Researcher: This site mixes exposed hydrophobic side chains with histidines and charges of both signs, so a binder has to cover the greasy parts without leaving buried polar groups unpaired. The target is a Burkholderiaceae lysozyme, or possibly one domain of it, and the binder is an antibody Fv.

The target sequence is: MHLSWWRQLDEVRQRVIANMCFNMGIDKLLGFAHMLAALKLHNFAVAAAEMKNSKWFGQVGDRAVRLCSAMSTGVMPVAAGVA

The starting design is: VH: QVQLVQSGAEVKKPGSSVKVSCKASGYTFTYDNIHWVRQAPGQGLEWIGYIFPRRGDTEYNQKFKDKATITADESTNTAYMELSSLRSEDTAVYYCARESPNFAYWGQGTLVTVSS VL: DIQMTQSPSTLSASVGDRVTITCSASSSVFYVHWYQQKPGKAPKLLIYTTDRLQSGVPARFSGSGSGTEFTLTISSLQPDDFATYYCHQDFYDPSTFGQGTKVEVK

Computed backbone of the complex, before any changes:
């Protein structure tokens, strides 16, 4: 319960971060400091841009595209969002 | 231009209370957290808590939960912090700061002096 | 609570010196901010999210680090840079500041 800003986020953005953390682990998520800072400030367009500007984005393909779309729009993609 | 303007210096006796104001302009007041930070004479910065003005949601540093009460008035774009049961160790400069972007905007500070 | 510990507490330096200030967190944080404060003034943001320079801040200021160790560097100290510097983590509650580093004239 040490992240009051986390509780202020909508469920979609929370799920995006949870998915990234599960996929890469906390150590690699540390490399997304600028994305996390933008997310804390609810700058979702900037957060999505930081996700796209990462080696991770090129490495995981379609999952990264879906997660970036969810970050920027606040909506999980219907056809691909559950994967 | 974003601006935070605080109320003037206060001299208070032990046991009394004080309410410091922080009037915001140049941005949409209700959509951003306002934080309060104190600095005792010759010492560092200490976070007190914040308010999200649109919903009135507050979070406090546990150290200050029985000392400080943070409120906001949307009609005047003003955040307030009330300090109760003042003691001499409450003497400090109190700042308000806007969270976005990255704590770039601070009020000028309000000196509260508690002395008998 | 995450304790932020700065080193050194006081630093004597001359104009032109390279100055390095460190900030250690008691457990991992994702980023820190750095502020400059002069007597009687509010803190001024210099570096946000570890290594990004705030608008209007001279390029001689830079930041780096990750996890528990972060640094602020002034590449060539100028007369305007004698001040107190603070690091700050705002990711975890409560938000916490380092105790400060005073950079003073030698």
């Amino acid at each position: 319960m040490h992240l009051s800003w986390w509780r202020q986020l909508d469920e979609v953005r929370q799920r995006v971060i949870a998915n990234m953390c599960f996929n890469m682990g906390i150590d690699k998520l540390l490399g997304f400091a600028h994305m996390l800072a933008a997310l804390k400030l609810h700058n979702f367009a900037v957060a999505a841009a930081e996700m796209k500007n990462s080696k991770w984005f090129g490495q995981v393909g379609d999952r990264a595209v879906r997660l970036c779309s969810a970050m920027s729009t606040g909506v999980m993609p219907v056809a691909a969002g559950v994967a | 231009q974003v601006q935070l303007v605080q109320s003037g210096a206060e001299v208070k006796k032990p046991g009394s209370s004080v309410k410091v104001s922080c009037k915001a302009s140049g941005y949409t007041f209700t959509y951003d957290n306002i934080h309060w930070v104190r600095q005792a004479p010759g010492q560092g910065l200490e976070w007190i808590g914040y308010i999200f003005p649109r919903r009135g949601d507050t979070e406090y540093n546990q150290k200050f939960k029985d000392k400080a009460t943070i409120t906001a008035d949307e009609s005047t774009n003003t955040a307030y912090m009330e300090l109760s049961s003042l003691r001499s160790e409450d003497t400090a400069v109190y700042y308000c700061a806007r969270e976005s972007p990255n704590f770039a905007y601070w009020g000028q500070g309000t000196l509260v002096t508690v002395s008998s | 609570d995450i304790q932020m510990t700065q080193s050194p507490s006081t630093l004597s330096a001359s104009v032109g010196d390279r100055v390095t200030i460190t900030c250690s967190a008691s457990s991992s944080v994702f980023y820190v901010h750095w502020y400059q404060q002069k007597p009687g003034k509010a803190p001024k943001l210099l570096i946000y999210t570890t290594d990004r320079l705030q608008s209007g801040v001279p390029a001689r200021f830079s930041g780096s680090g990750s996890g528990t160790e972060f640094t602020l560097t002034i590449s060539s100290l100028q007369p305007d840079d004698f001040a107190t510097y603070y690091c700050h983590q705002d990711f975890y509650d409560p938000s916490t500041f380092g105790q400060g580093t005073k950079v003073e004239v030698k």

Modeller: The structures and binding effects here all come from computation, with nothing measured at the bench. Binder residues are marked heavy or light and numbered sequentially along each chain, not by an antibody scheme. Each mutant is compared with the parent sequence, meaning the best design so far.

Researcher: What happens with heavy p.Asn33Ser in CDR-H1 and light p.Phe91Val in CDR-L3?

Modeller: The mutant is a poorer predicted binder. In the parent sequence, heavy Asn33 only grazes target Gln8, whereas light Phe91 rests against target Leu3, Trp5 and Leu36 and makes a backbone hydrogen bond to Trp5. Valine may cover too little of that hydrophobic patch, but the mutant has no reliable pose, so its contacts are unknown.

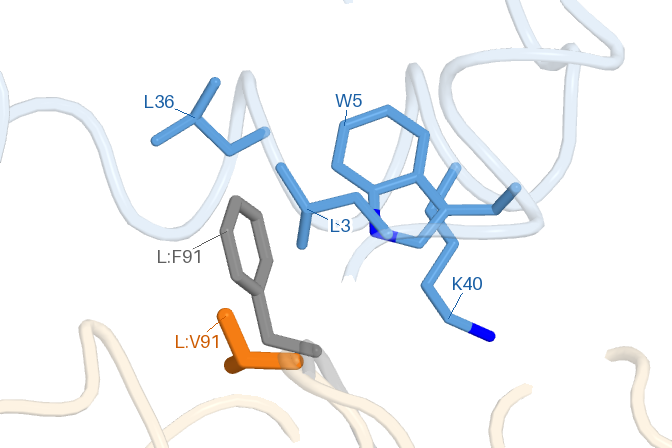
Light p.Phe91Val is overlaid on the parent pose, with the old side chain gray, the new one orange, and target Leu3, Trp5, Leu36 and Lys40 blue. Only one of the repeated predictions is pictured each time, with dashes for its possible hydrogen bonds; the text goes by what most predictions agree on, which may be fewer bonds.

Researcher: And light p.Asp51Glu with light p.Arg52Leu, both in CDR-L2?

Modeller: That pair is inferior by the score. Both original residues hydrogen-bond to target His34, and light Arg52 also lies against it and forms a salt bridge with target Glu50. The new arrangement is uncertain, but a leucine side chain can supply neither polar interaction.

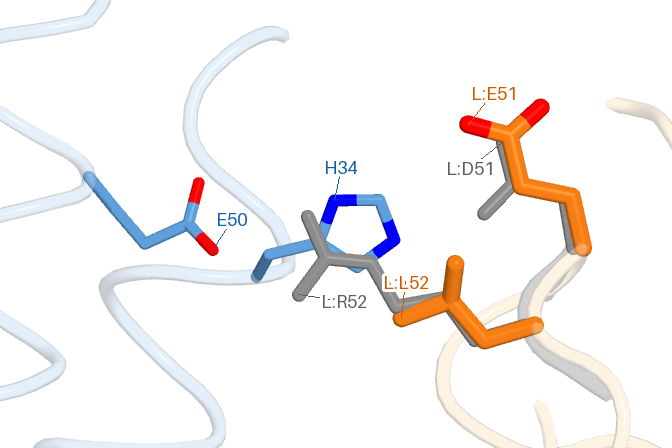
Light p.Arg52Leu and p.Asp51Glu are overlaid on the parent pose beside target His34 and Glu50.

Researcher: What about light p.Asp51Ser with light p.Phe91Leu?

Modeller: The modelled interface deteriorates, and no dependable pose emerges. Serine may fall short of target His34, which the aspartate reaches. Leucine stays hydrophobic but lacks the flat ring that meets target Leu3, Trp5 and Leu36. Either change could be responsible.

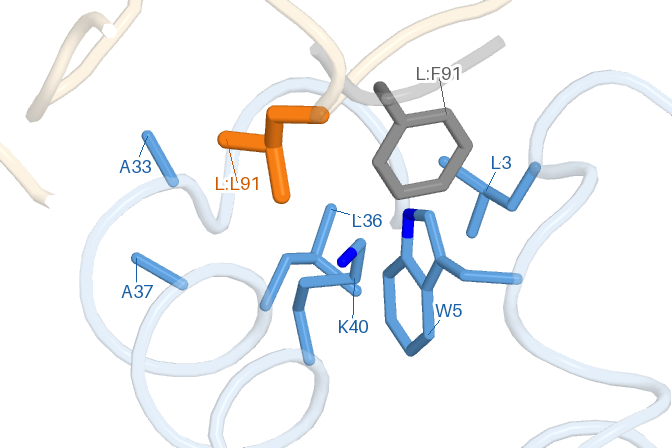
Light p.Phe91Leu is shown with target Leu3, Trp5, Ala33, Leu36, Ala37 and Lys40.

Researcher: How do heavy p.Ser100Trp in CDR-H3 and light p.Tyr31Pro in CDR-L1 fare?

Modeller: This mutant is expected to be a weaker binder. Heavy Ser100 hardly reaches target Leu41, while light Tyr31 covers target Ala37. Proline removes that ring and restricts the loop backbone, and tryptophan adds considerable bulk, but neither can be placed with confidence.

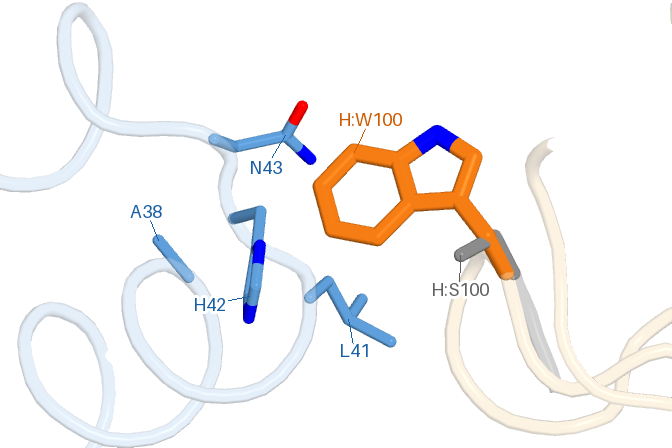
Heavy p.Ser100Trp is superimposed on the parent pose near target Ala38, Leu41, His42 and Asn43.

Researcher: Consider heavy p.Tyr50Thr in CDR-H2 with light p.Tyr31Ala.

Modeller: By the score, it is inferior. Heavy Tyr50 hydrogen-bonds to target Ser4 and Gln8 and leans on Ser4. Threonine keeps a hydroxyl with far less reach, and alanine offers target Ala37 little surface. Lost contact is plausible, though the pose is too uncertain to show it.

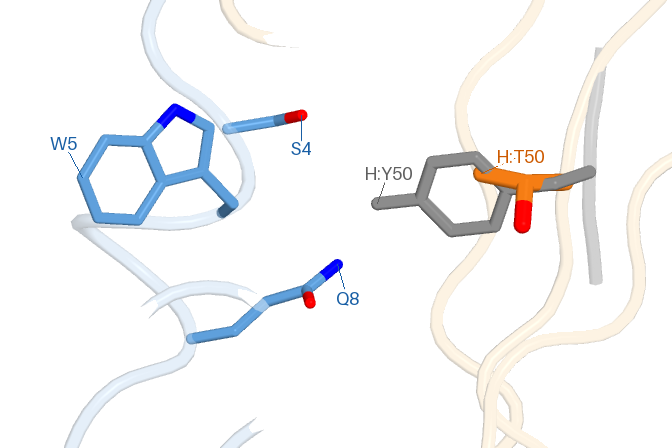
Heavy p.Tyr50Thr appears with target Ser4, Trp5 and Gln8.

Researcher: What of light p.Thr49Asp in CDR-L2 and light p.Tyr92Thr in CDR-L3?

Modeller: Together they give a poorer predicted binder, with its placement unresolved. Light Thr49 makes a backbone hydrogen bond to target His34 and touches Ala37, and light Tyr92 lies against target Leu3. A carboxylate may be unwelcome beside alanine's methyl group, and threonine probably covers less of the leucine.

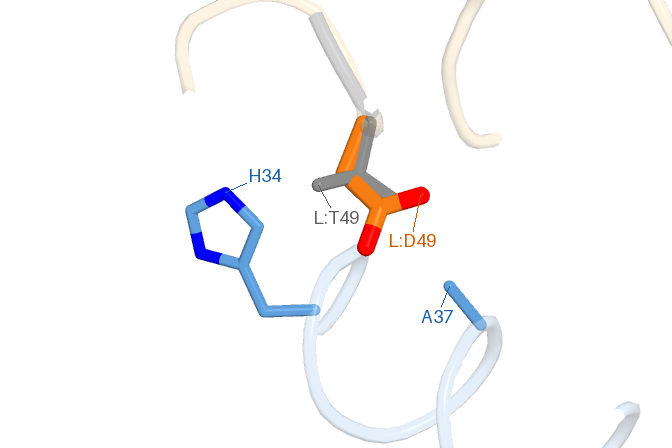
Light p.Thr49Asp is laid over the parent pose beside target His34 and Ala37.

Researcher: And heavy p.Asn33Asp with heavy p.Glu59Val, the latter in CDR-H2?

Modeller: Weaker binding is expected. Heavy Asn33 has only its marginal contact with target Gln8, but heavy Glu59 sits against target Ser4 and pairs with Arg7. Valine cannot form that salt bridge, a likely cost, although there is no trustworthy structure to inspect.

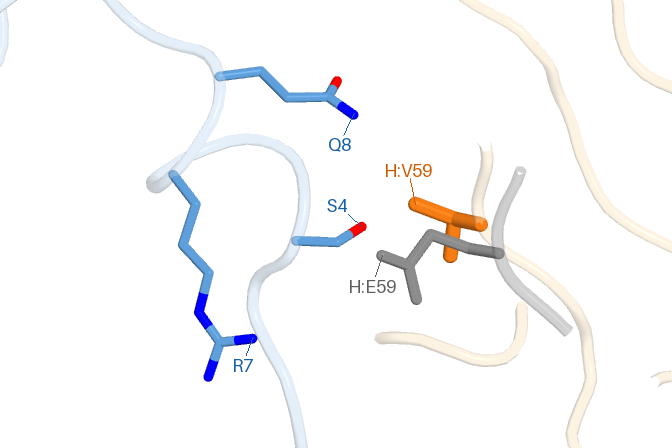
Heavy p.Glu59Val is drawn with target Ser4, Arg7 and Gln8.

Researcher: What follows from the adjacent mutations light p.Tyr92Thr and light p.Asp93Gln?

Modeller: The modelled interface deteriorates. Light Asp93 nestles against target His2 and Ser4, hydrogen-bonding backbone to backbone with His2 and to both the backbone and side chain of Ser4. Longer, neutral glutamine may fit that network badly, while the tyrosine's contact with target Leu3 is also at risk. The new contacts cannot be assigned.

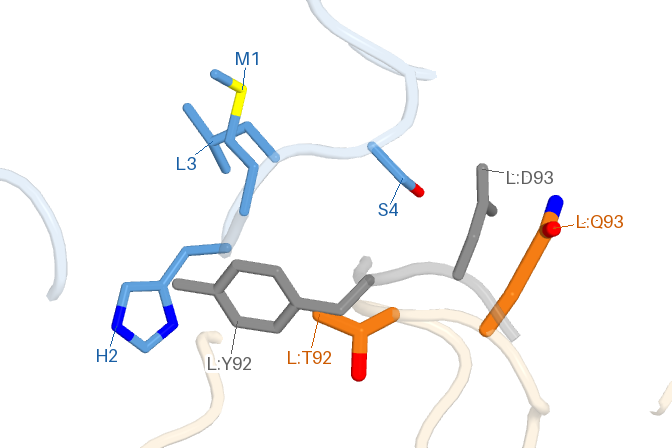
Light p.Asp93Gln and p.Tyr92Thr are shown with target Met1, His2, Leu3 and Ser4.

Researcher: Suppose light p.Asp51Ser comes with light p.Tyr92Arg.

Modeller: That mutant is inferior by the score and lacks a convincing pose. It shortens a hydrogen-bond partner of target His34 and replaces the ring beside target Leu3 with a flexible, charged chain, presumably a poorer match for leucine.

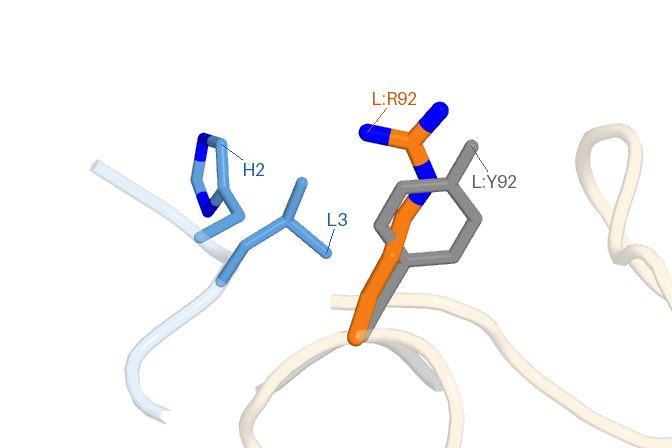
Light p.Tyr92Arg is overlaid on the parent pose near target His2 and Leu3.

Researcher: How about light p.Asp90Asn and light p.Asp93Ser, both in CDR-L3?

Modeller: The result is a poorer predicted binder. Light Asp90 lies against target Lys40 and forms a salt bridge with it; asparagine keeps the shape without the charge. Serine may not reproduce the hydrogen bonds of light Asp93 around target Ser4. With the geometry unsettled, both explanations remain inferences.

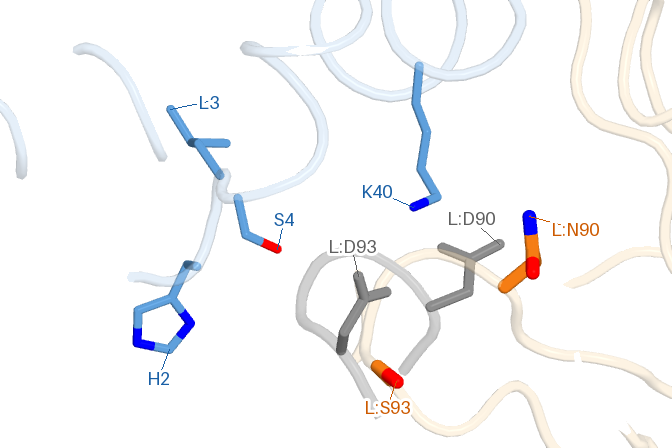
Light p.Asp93Ser and p.Asp90Asn appear with target His2, Leu3, Ser4 and Lys40.

Researcher: What do light p.Tyr31Ile and light p.Phe91Trp do?

Modeller: They are expected to make a weaker binder, and its position is unclear. Isoleucine replaces the ring over target Ala37, while tryptophan may be too large for the patch at target Leu3, Trp5 and Leu36. Keeping light position 91 aromatic is not enough in this pairing.

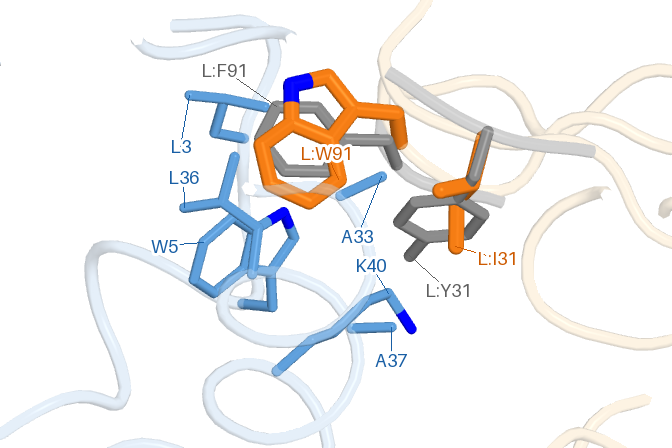
Light p.Phe91Trp and p.Tyr31Ile are superimposed on the parent pose with target Leu3, Trp5, Ala33, Leu36, Ala37 and Lys40.

Researcher: And light p.Thr49Ile with light p.Arg52Gln?

Modeller: Here the modelled interface deteriorates. Isoleucine adds bulk where threonine meets target His34 and Ala37. Glutamine could still hydrogen-bond to that histidine but cannot replace arginine's charge opposite target Glu50. No reliable pose shows which contacts survive.

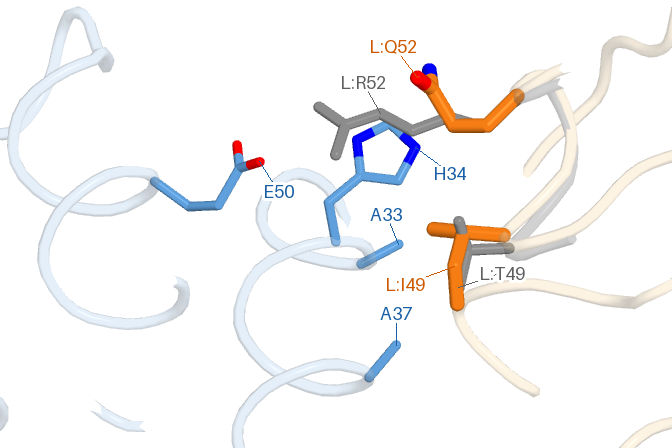
Light p.Thr49Ile and p.Arg52Gln are laid over the parent pose with target Ala33, His34, Ala37 and Glu50.

Researcher: What if heavy p.Ser100Trp accompanies light p.Tyr92Met?

Modeller: The combination is inferior by the score, so the starting design remains the parent sequence. Methionine may cover target Leu3 less well than a rigid ring, and tryptophan may not fit where serine skims target Leu41. Neither new side chain is confidently located.

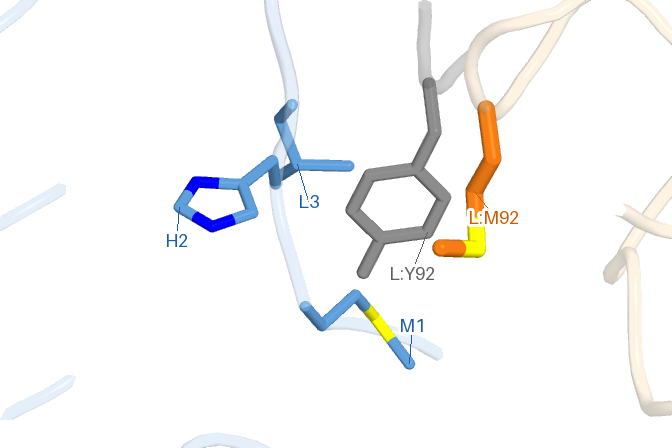
Light p.Tyr92Met is drawn beside target Met1, His2 and Leu3.

Researcher: How do heavy p.Pro53Leu in CDR-H2 and light p.Ser27Phe in CDR-L1 fare?

Modeller: This mutant is a far better predicted binder and becomes the parent sequence. Neither original residue has a steady target contact, but light Phe27 now rests on target Met1, a natural pairing of ring and thioether. Heavy Leu53 still has no consistent contact. Nearby, heavy Tyr50 shifts its packing from target Ser4 to Gln8, and heavy Phe52 also settles against Gln8. Removing proline may let that loop adjust, so neither mutation can take sole credit.

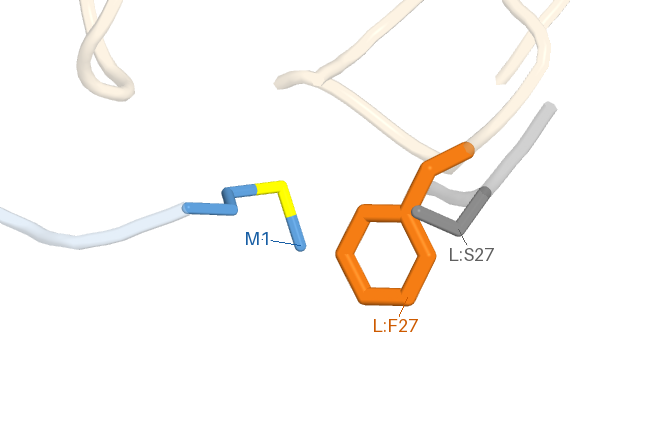
Light p.Ser27Phe is shown with target Met1.

Researcher: What about heavy p.Phe52Gly in CDR-H2 with light p.Phe30Val in CDR-L1?

Modeller: The modelled interface improves, and both mutations are carried forward. Light Val30 touches target Ala33, where phenylalanine met Leu30 and Leu36. Heavy Gly52 gives up the ring's packing against target Gln8 and His42 and only brushes Gln8. That glutamine gains hydrogen bonds from heavy Asn33 and Asp57, perhaps because there is more room, and loses the one from heavy Tyr50, which again leans on target Ser4. Backbone hydrogen bonds from light Thr49 to target His34 and light Asp90 to target Lys40 also disappear. These mixed changes do not clearly explain the gain.

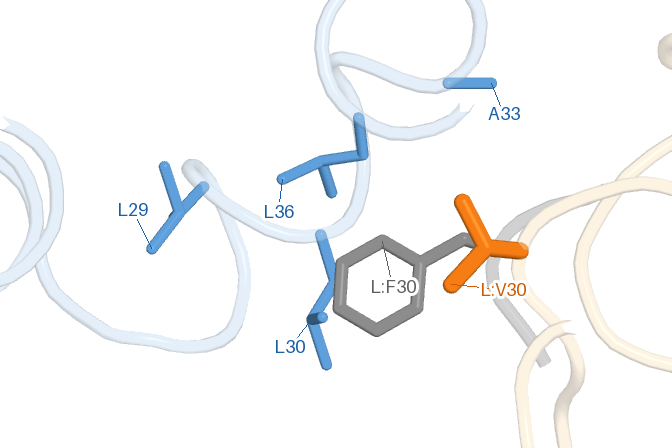
Light p.Phe30Val appears with target Leu29, Leu30, Ala33 and Leu36.

Researcher: And heavy p.Gly52Phe together with heavy p.Ser100Phe?

Modeller: It is superior by the score and takes over as the parent sequence. Restored heavy Phe52 again covers target Gln8 and His42. Heavy Tyr50 regains its hydrogen bond to Gln8 and stops packing against target Ser4, while heavy Asn33 and Asp57 lose their bonds to Gln8. Heavy Phe100 reaches target Asn43, where serine only skimmed Leu41. That added surface may help, though it is not isolated, and bulk alone seems insufficient given the tryptophan mutants.

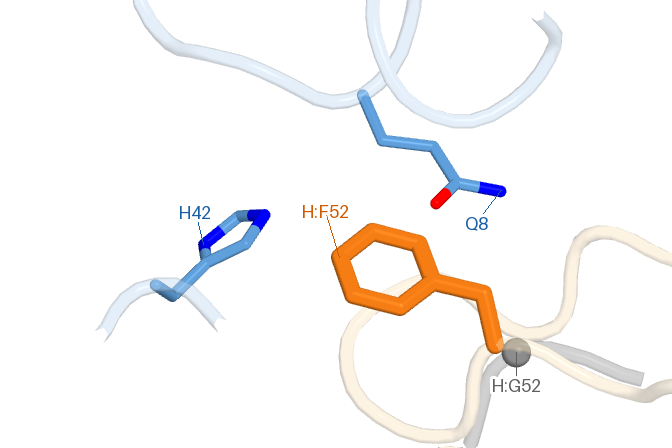
Heavy p.Gly52Phe is drawn with target Gln8 and His42.

Researcher: What happens with light p.Val30Phe and light p.Phe91Leu?

Modeller: A far weaker binder is expected, and neither mutation is kept. In the parent sequence, light Val30 meets target Ala33, and light Phe91 spans target Leu3, Trp5, Leu30 and Leu36. The mutant has no credible pose. Since earlier parent sequences accommodate light Phe30, suspicion falls more on losing the ring at light position 91.

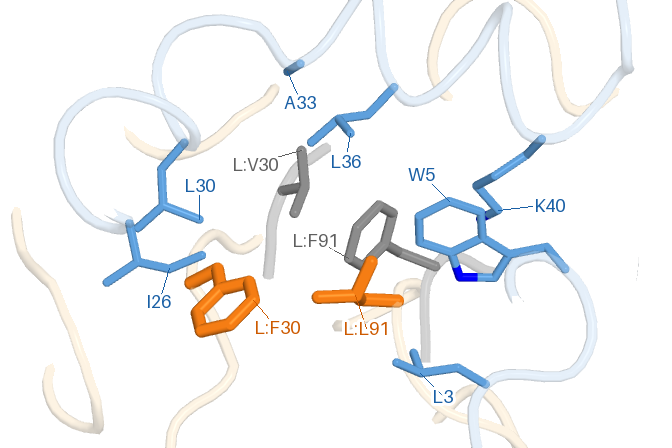
Light p.Phe91Leu and p.Val30Phe are shown with target Leu3, Trp5, Ile26, Leu30, Ala33, Leu36 and Lys40.

Researcher: How about heavy p.Tyr50Thr with heavy p.Phe52Asn?

Modeller: That is a poorer predicted binder, so the parent sequence stands. Heavy Thr50 has no steady target contact, forfeiting tyrosine's hydrogen bonds to target Ser4 and Gln8. Heavy Asn52 touches Gln8 and hydrogen-bonds to it but loses target His42. The new bond apparently does not make up for those losses.

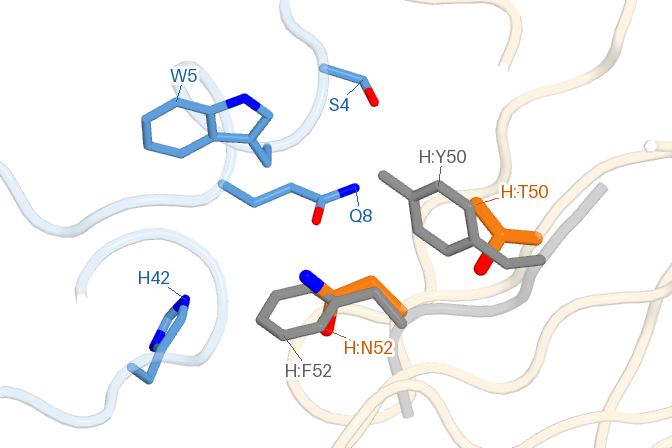
Heavy p.Phe52Asn and p.Tyr50Thr appear with target Ser4, Trp5, Gln8 and His42.

Researcher: Which design is best overall?

Modeller: The one carrying heavy p.Pro53Leu and p.Ser100Phe with light p.Ser27Phe and p.Phe30Val. It is a far better predicted binder than the start, with a confidently modelled interface.

Its sequence is: VH: QVQLVQSGAEVKKPGSSVKVSCKASGYTFTYDNIHWVRQAPGQGLEWIGYIFLRRGDTEYNQKFKDKATITADESTNTAYMELSSLRSEDTAVYYCAREFPNFAYWGQGTLVTVSS VL: DIQMTQSPSTLSASVGDRVTITCSASFSVVYVHWYQQKPGKAPKLLIYTTDRLQSGVPARFSGSGSGTEFTLTISSLQPDDFATYYCHQDFYDPSTFGQGTKVEVK

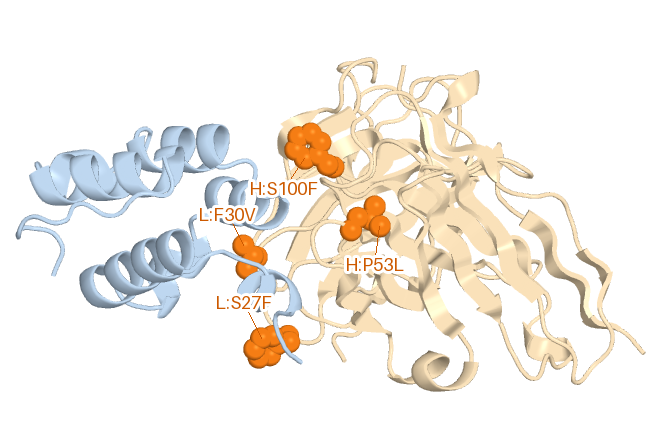
The whole final complex shows the target in pale blue and the binder in pale orange, with side chains that differ from the start as orange spheres.

Researcher: What does this target want from a binder?

Modeller: The predictions favor aromatic cover for its hydrophobic surface: light Phe91 on target Leu3, Trp5, Leu30 and Leu36, light Tyr92 on Met1 and Leu3, light Phe27 on Met1, and light Tyr31 on Ala37. The smaller light Val30 sits by target Ala33. Heavy Tyr50 and Phe52 flank target Gln8, with the tyrosine supplying hydrogen bonds, and heavy Phe100 extends to target Asn43. Any benefit from heavy Leu53 is probably indirect.

They also favor keeping opposite charges paired: heavy Glu59 with target Arg7, heavy Glu99 and light Asp90 with target Lys40, and light Arg52 with target Glu50. Short polar side chains complete the interface, with light Thr49 and Asp51 at target His34 and light Asp93 at target His2 and Ser4.

Because the mutations come in pairs, preferences at single positions remain inferences. Within that limit, the predictions argue against replacing light Phe91 or the contacting tyrosines, neutralizing salt bridges, and disturbing the hydrogen bonds around target Ser4 and His34.